Side-chain swaps in a nanobody against a bacterial DUF503 family protein

The target is a DUF503 family protein from bacteria: MVFSLGRIALYLREKPPSLKEKRRVVKSLKDRIRARFNVSISEVDNQDLRHRATLGIALVCSDRKQAQTISDRIVEFIREAKKVEIIEHDFIIENY

The starting nanobody, numbered sequentially along its chain, is: EVQLVESGGGLVQAGGSLRLSCVASGILDSKSQNAWYRQPPGNERDWVATIEGSRATYADSVKGRFTVSRDNAKNTLYLQMNSLEPEDTATYYCWDSKNRIWGQGTLVTVSS

Computed backbone of the complex, before any changes:
């Protein structure tokens, strides 16, 4: 089997006025990703920052090319979101 | 082992321009992500711009005034800063995400 582990660092545009509003933006994004992709996803860093969020993403498949394709599609899906920008992303794809 | 060295900082009047350079001692992969961050006096380090391949993205406060670029032949990352404001005063850091390393920083001071 093949797994993909991703870390995606996000910048939240138009600095949310509170951490509560930041968390709503992040939750909305996580929910939309989970609705489209079969992945585990959580905010794993920068929880205390209104401008920043870091997402951890995990998925499994049977094929390395499929794992890469799904990971790439997740990045492009996030890039289409208007309220966030990707600062950096890093995915490790390995056989298990 | 990769090391990053920033240069080009200095004192400039508001409305002026500066170009920062970040020279890598190793290869900067043209498909990897490189970024500029800045740390204003007494504040946390904050994201400025990222370049990945031909894609460049910017924080709201610098969009339209700053341009990030990369010269792969010289292993050098640039930040062109135009229409500088006193609020741009900070130490500017280069970041390479592949190796997860920072440069030592270059100080930019914008006076009114």
């Amino acid at each position: 089997m093949v797994f993909s582990l991703g870390r995606i660092a996000l910048y939240l545009r138009e600095k949310p006025p509170s951490l509560k509003e930041k968390r709503r933006v992040v939750k909305s994004l996580k929910d939309r990703i989970r609705a489209r992709f079969n992945v585990s996803i959580s905010e794993v860093d920068n929880q205390d920052l209104r401008h920043r969020a870091t997402l951890g993403i995990a998925l499994v498949c049977s094929d390395r090319k499929q794992a890469q394709t799904i990971s790439d599609r997740i990045v492009e899906f996030i890039r289409e979101a208007k309220k966030v920008e990707i600062i950096e992303h890093d995915f490790i794809i390995e056989n298990y | 082992e990769v090391q990053l060295v920033e240069s080009g900082g200095g004192l400039v009047q508001a409305g002026g321009s500066l170009r920062l350079s970040c020279v890598a001692s190793g290869i900067l992969d043209s498909k990897s992500q490189n970024a500029w961050y800045r740390q204003p006096p007494g504040n946390e380090r904050d994201w400025v711009a990222t370049i990945e391949g031909s894609r460049a993205t910017y924080a709201d406060s610098v969009k339209g005034r700053f341009t990030v670029s990369r010269d792969n032949a010289k292993n050098t990352l640039y930040l062109q800063m135009n229409s500088l404001e006193p609020e741009d005063t900070a130490t500017y850091y280069c970041w390479d995400s592949k190796n997860r390393i920072w440069g030592q920083g270059t100080l930019v001071t914008v006076s009114s």

All structures and binding effects described here are computed predictions, not measurements.

The first trial makes Ala59Val in the binder's CDR2, where alanine rests against target Tyr11. Predicted binding goes down, so the starting design remains the baseline. Valine still meets Tyr11, but neighboring binder residues Tyr58 and Asp60 lose hydrogen bonds to target Arg13 and Glu14. Branching close to the backbone may nudge this stretch out of place.

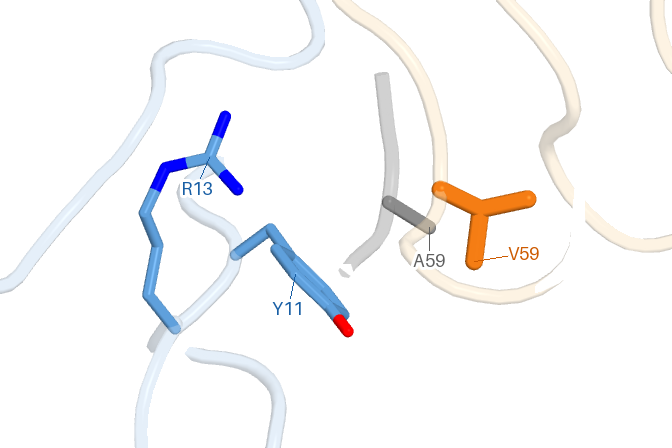
Ala59Val near target Tyr11 and Arg13, with the old side chain gray, the new one orange and target residues blue. Each close-up shows one of several predicted models, with close polar atoms joined by dashes; the text goes by what most predictions agree on, which may be fewer bonds.

Next comes Gln33Lys + Arg55Tyr + Ala59Leu. Gln33, in CDR1, lies against target Glu88 and His89 and hydrogen-bonds to the His89 backbone. Arg55, in CDR2, forms a salt bridge with target Glu76, and Ala59 touches Tyr11. The computed verdict on binding is much worse. No reliable pose emerges, so the damage cannot be traced to any one swap.

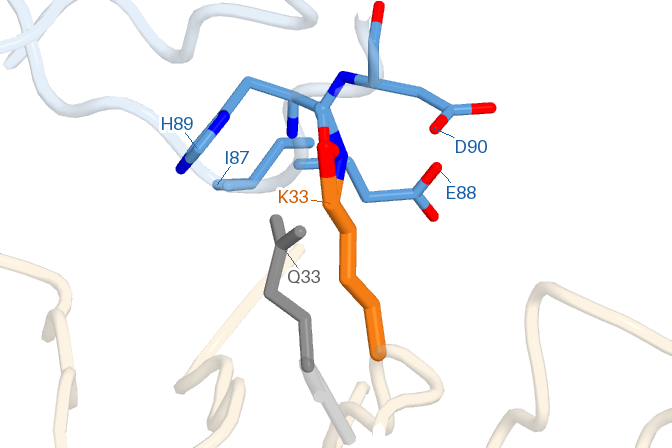
Gln33Lys beside target Ile87, Glu88, His89 and Asp90.

Thr57Gly removes a CDR2 side chain that leans on target Glu85. Our model suggests that this enhances recognition, and it becomes the baseline. Glycine only grazes Glu85, while the binder's framework Trp47 now reaches it. Removing bulk may let the surfaces settle closer.

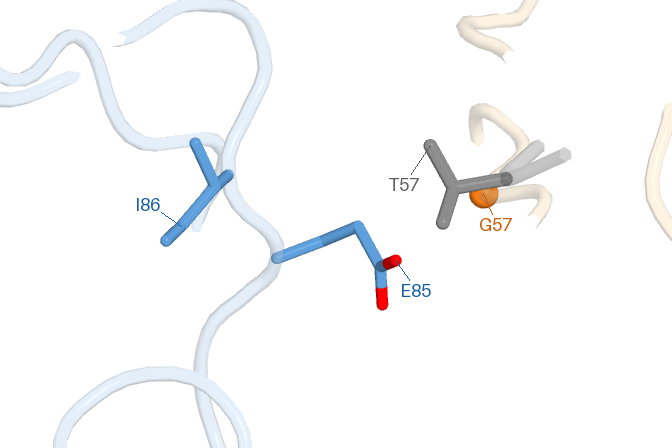
Thr57Gly beside target Glu85 and Ile86.

The binder is then altered by Lys31Ser + Ala59Met + Ser97Ala. Lys31 has no steady partner, Ala59 touches target Tyr11, and Ser97, in CDR3, touches target Glu88. The predicted grip tightens, and all three swaps carry forward. The contacts stay the same and do not explain the gain, though flexible methionine could plausibly cover the tyrosine ring better.

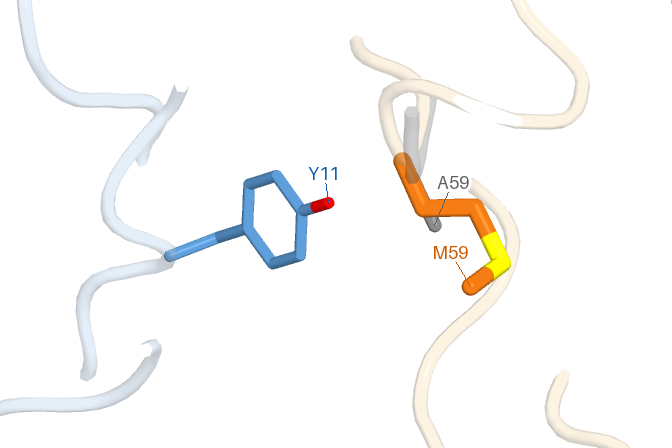
Ala59Met beside target Tyr11.

Glu52Asn + Arg55Thr + Ala56Ile reworks CDR2, where Glu52 and Arg55 form salt bridges with Arg79 and Glu76 on a target helix, and Ala56 brushes target Glu85. Predicted binding falls sharply. Asn52 keeps a hydrogen bond to target His89 and Thr55 touches Arg79, but Ile56 finds no partner and the bridges vanish. Losing that charge pairing is the likely cost.

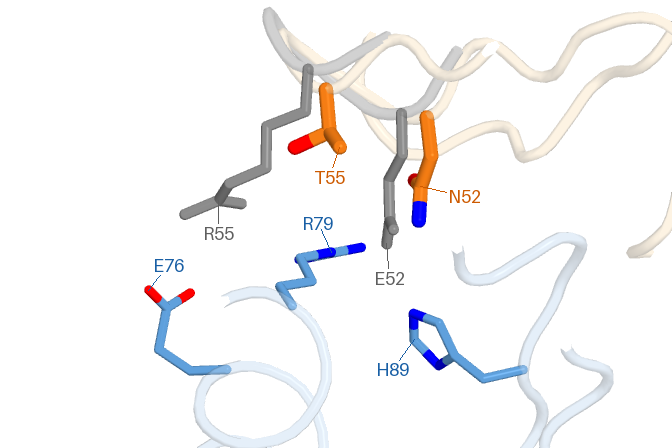
Glu52Asn + Arg55Thr with target Glu76, Arg79 and His89.

In Gln33Phe + Ala97Leu + Asn99Arg, the outgoing glutamine bonds to the backbone of target His89, the alanine touches Glu88, and the asparagine has no steady contact. The computed verdict is improved binding, making this the baseline. Phe33 gives up the hydrogen bond but spreads across target Ile87, Glu88 and His89. Leu97 stays on Glu88, Arg99 remains free, and binder Arg100 shifts its salt bridge from target Glu88 to Asp90. Broader nonpolar coverage of this strand may be responsible, though no swap is isolated.

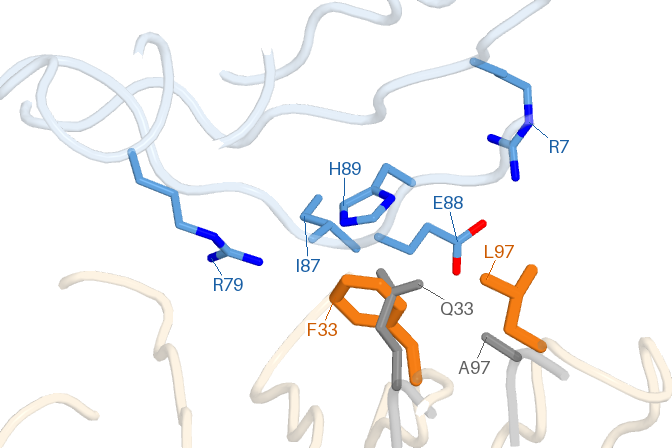
Gln33Phe + Ala97Leu along target Ile87, Glu88 and His89.

Gly57Thr + Leu97Gln + Arg100Phe replaces residues that respectively graze target Glu85, rest on Glu88 and pair with Asp90. Our model suggests that recognition suffers badly. Thr57 and Gln97 contact the same partners, but Phe100 only brushes target Arg7, and binder Phe33 loses its hold on the strand. The missing salt bridge and aromatic packing probably both contribute.

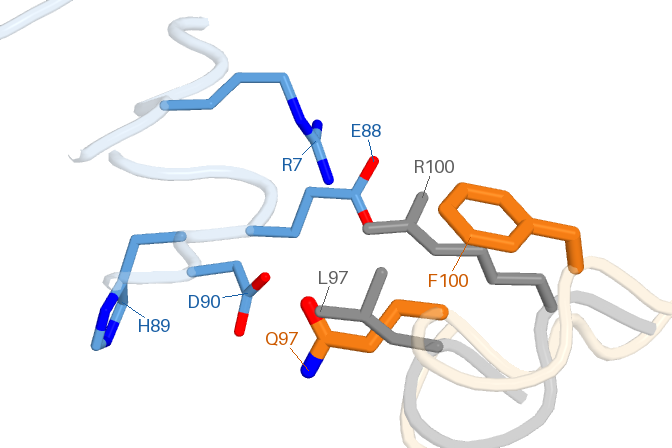
Leu97Gln + Arg100Phe near target Arg7, Glu88, His89 and Asp90.

The baseline next receives Arg55Thr + Gly57Lys + Tyr58Glu. Arg55 pairs with target Glu76, Gly57 sits by Glu85, and Tyr58 bonds through its backbone to Arg13. The modelled grip loosens greatly. Glu58 keeps the backbone bond, Thr55 loses contact, and Lys57 bridges to Glu85 while approaching the target's positive Arg79. The new bridge apparently cannot offset the lost one and the added repulsion.

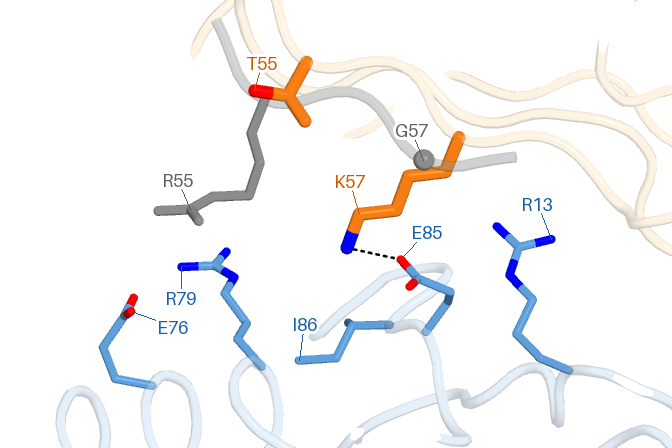
Arg55Thr + Gly57Lys near target Glu76, Arg79 and Glu85.

Phe33Tyr + Arg55Glu + Gly57Asp changes the ring on the target strand, the partner of target Glu76 and the glycine beside Glu85. Predicted binding drops steeply, with no dependable placement of the binder. New carboxylates near those glutamates would probably be repelled.

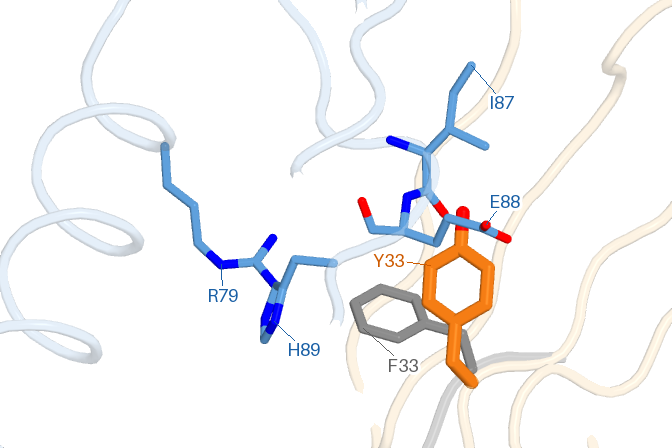
Phe33Tyr, laid onto the baseline pose, near target Ile87, Glu88 and His89.

Thr50Ile + Glu52Val + Leu97Lys follows. Thr50, in CDR2, touches target Ile87 and hydrogen-bonds to its backbone, while Glu52 pairs with Arg79 and Leu97 meets Glu88. The verdict is much weaker predicted binding, and the pose is uncertain. Isoleucine and valine cannot supply the old polar interactions, which may be why.

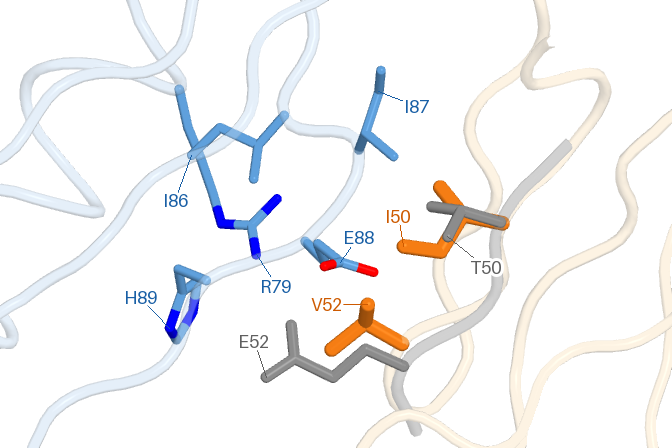
Thr50Ile + Glu52Val, overlaid on the baseline pose, near target Arg79 and Ile87.

Thr50Trp + Gly57His + Leu97His puts rings at the positions facing target Ile87, Glu85 and Glu88, respectively. Our model suggests that this severely hinders recognition, and it settles on no clear complex. Crowding is plausible, particularly where tryptophan replaces a small threonine lying against the target backbone.

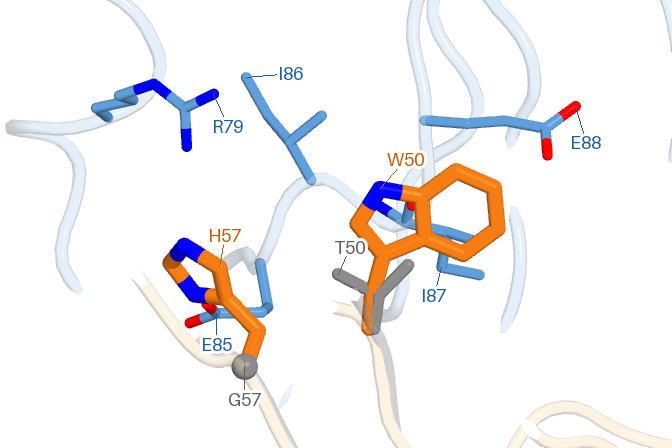
Thr50Trp + Gly57His, overlaid on the baseline pose, near target Glu85, Ile86 and Ile87.

Arg100Ile alone replaces the CDR3 arginine that pairs with target Asp90. The predicted grip becomes far looser. Isoleucine makes no steady contact and the rest of the interface is unchanged, which points to the salt bridge as an important anchor.

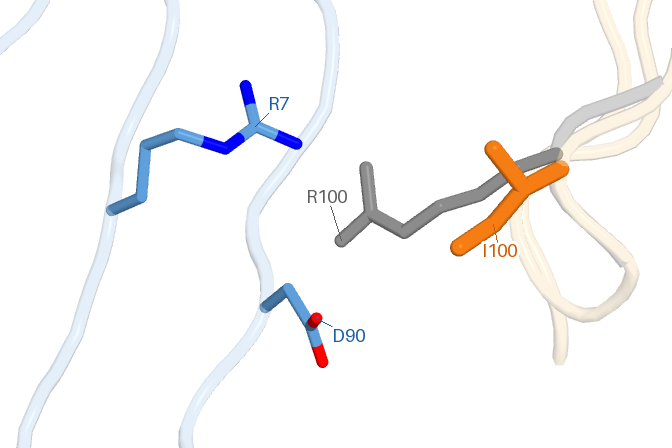
Arg100Ile with target Arg7 and Asp90.

Arg55Gln + Gly57Asn + Leu97Tyr alters the residues facing target Glu76, Glu85 and Glu88. Computed binding goes far down, leaving no trustworthy pose to inspect. Lost charge at 55 or added bulk at 57 and 97 could be responsible.

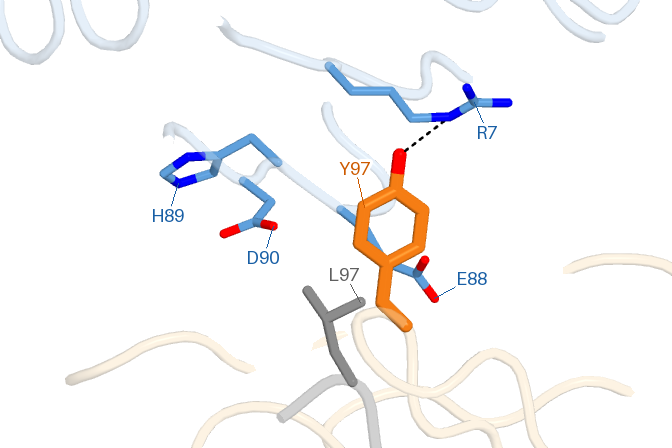
Leu97Tyr near target Arg7, Glu88, His89 and Asp90.

Phe33Asn + Met59Ala + Leu97Ser trims the side chains covering the target's Ile87 to His89 stretch and Tyr11. The modelled verdict is much poorer binding. Asn33 bonds to the His89 backbone but misses Ile87, Ala59 and Ser97 keep their partners, and binder Asp46 loses a salt bridge to target Arg52. Hydrogen bonding seems a poor trade for so much nonpolar surface.

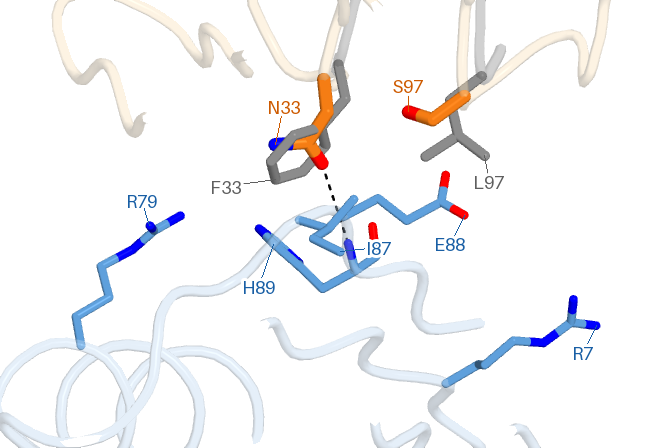
Phe33Asn + Leu97Ser along target Ile87, Glu88 and His89.

Phe33Leu + Thr50Leu + Arg100Asn replaces the ring on the target strand, the threonine bonded to Ile87 and the arginine paired with Asp90. Our model suggests greatly impaired recognition and cannot place the binder reliably. Removing both the hydroxyl and the positive charge is a likely cause.

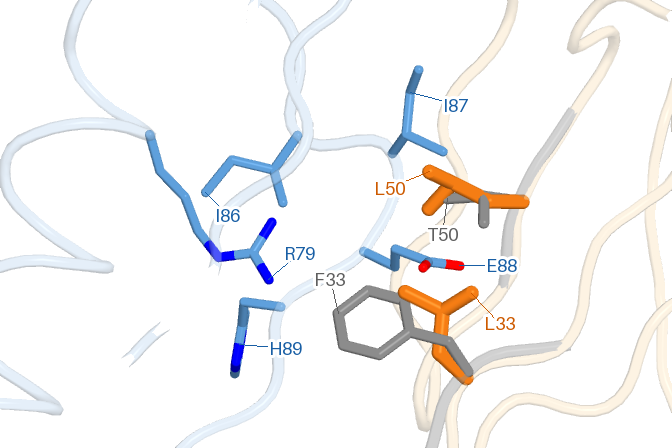
Phe33Leu + Thr50Leu, laid onto the baseline pose, near target Ile87, Glu88 and His89.

The binder next takes Phe33Gln + Asn34His + Met59Ala. Phe33 covers the target strand, Asn34 has no steady partner, and Met59 lies on target Tyr11. The predicted grip loosens. Gln33 regains its bond to the His89 backbone but does not cover Ile87 or Glu88, His34 stays free, and Ala59 still meets Tyr11. Reduced packing again seems likely to matter.

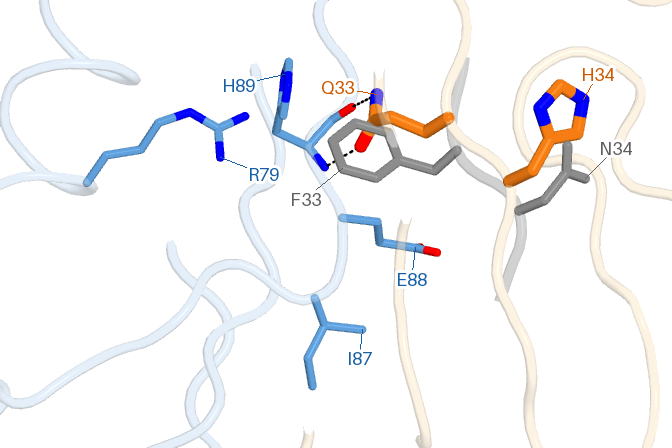
Phe33Gln + Asn34His near target Ile87, Glu88 and His89.

Phe33Thr + Met59Leu + Trp95His changes the same strand and Tyr11 contacts, along with a CDR3 tryptophan that hydrogen-bonds to target Glu88. Predicted binding falls a long way. His95 keeps that bond, but Thr33 touches only Glu88. Leu59 stays on Tyr11 while binder Tyr58 and Asp60 lose their bonds to target Arg13 and Glu14. Valine had that effect too, hinting that branched side chains fit poorly at 59.

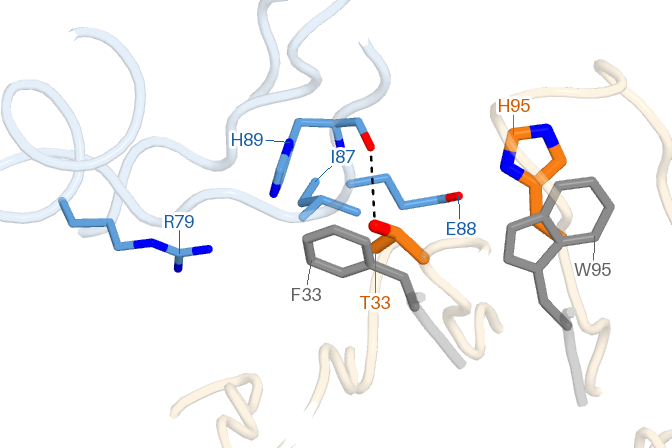
Phe33Thr + Trp95His near target Ile87, Glu88 and His89.

Arg100Asp reverses the charge of the residue paired with target Asp90. The computed verdict is far weaker binding. Asp100 finds no partner, binder Trp95 loses its hydrogen bond to target Glu88, and Phe33 slips off Ile87. Since neutral isoleucine also fares badly, the missing arginine is probably the main problem, perhaps compounded here by repulsion.

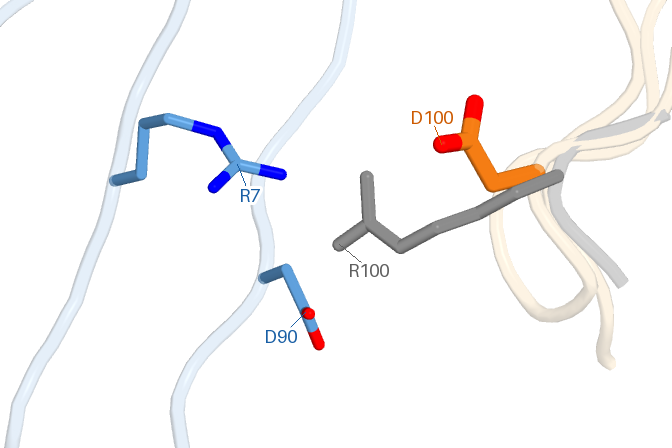
Arg100Asp with target Arg7 and Asp90.

Phe33Gln + Gly57Val + Met59Ala exchanges the ring on the target strand, the glycine near Glu85 and the methionine on Tyr11. Our model suggests that this hinders recognition. Gln33 bonds to the His89 backbone, Val57 presses on Glu85 and Ala59 meets Tyr11, but binder Asp46 loses its bonds to target His51 and Arg52, and Thr50 no longer nestles against Ile87. Less packing at 33 and renewed bulk at 57 may shift how the binder sits.

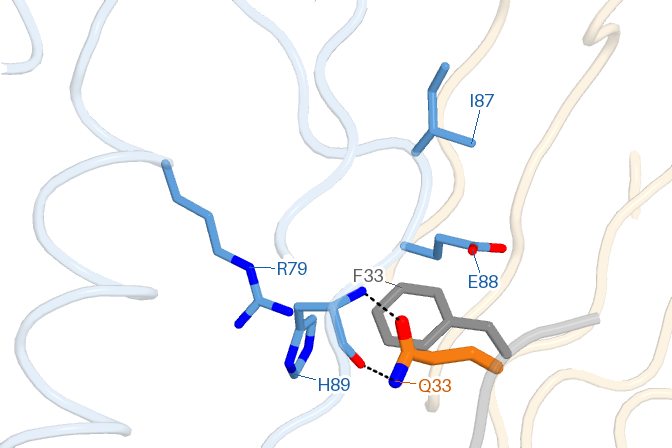
Phe33Gln near target Arg79, Ile87, Glu88 and His89.

The best design overall carries Lys31Ser + Gln33Phe + Thr57Gly + Ala59Met + Ser97Leu + Asn99Arg and is predicted to bind far better than the start: EVQLVESGGGLVQAGGSLRLSCVASGILDSSSFNAWYRQPPGNERDWVATIEGSRAGYMDSVKGRFTVSRDNAKNTLYLQMNSLEPEDTATYYCWDLKRRIWGQGTLVTVSS

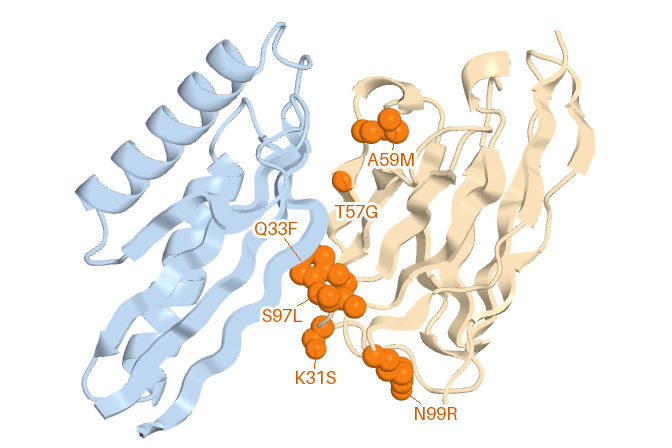
The final complex, with the target pale blue, the binder pale orange and side chains that differ from the start as orange spheres.

The predictions favor a binder that covers the target strand from Glu85 to Asp90 and pairs with the charges around it. On the binder, that means an aromatic Phe33 over Ile87 to His89, a nonpolar Leu97 and a hydrogen-bonding Trp95 at Glu88, and a small hydroxyl-bearing Thr50 at the Ile87 backbone. Binder Arg100, Arg55 and Glu52 complement target Asp90, Glu76 and Arg79, respectively. Unbranched Met59 shares target Tyr11 with framework Trp47, while framework Asp60 and Asp46 pair with target Arg13 and Arg52, although these framework positions are untested.

The clearest preferences, backed by single swaps, are for arginine at 100, for glycine over threonine at 57, and against valine at 59; the others are inferred from combined swaps. The predictions disfavor neutralizing or reversing the paired charges, adding bulk at 50 or 57, and trading the ring at 33 for a small polar side chain, even one that gains a hydrogen bond.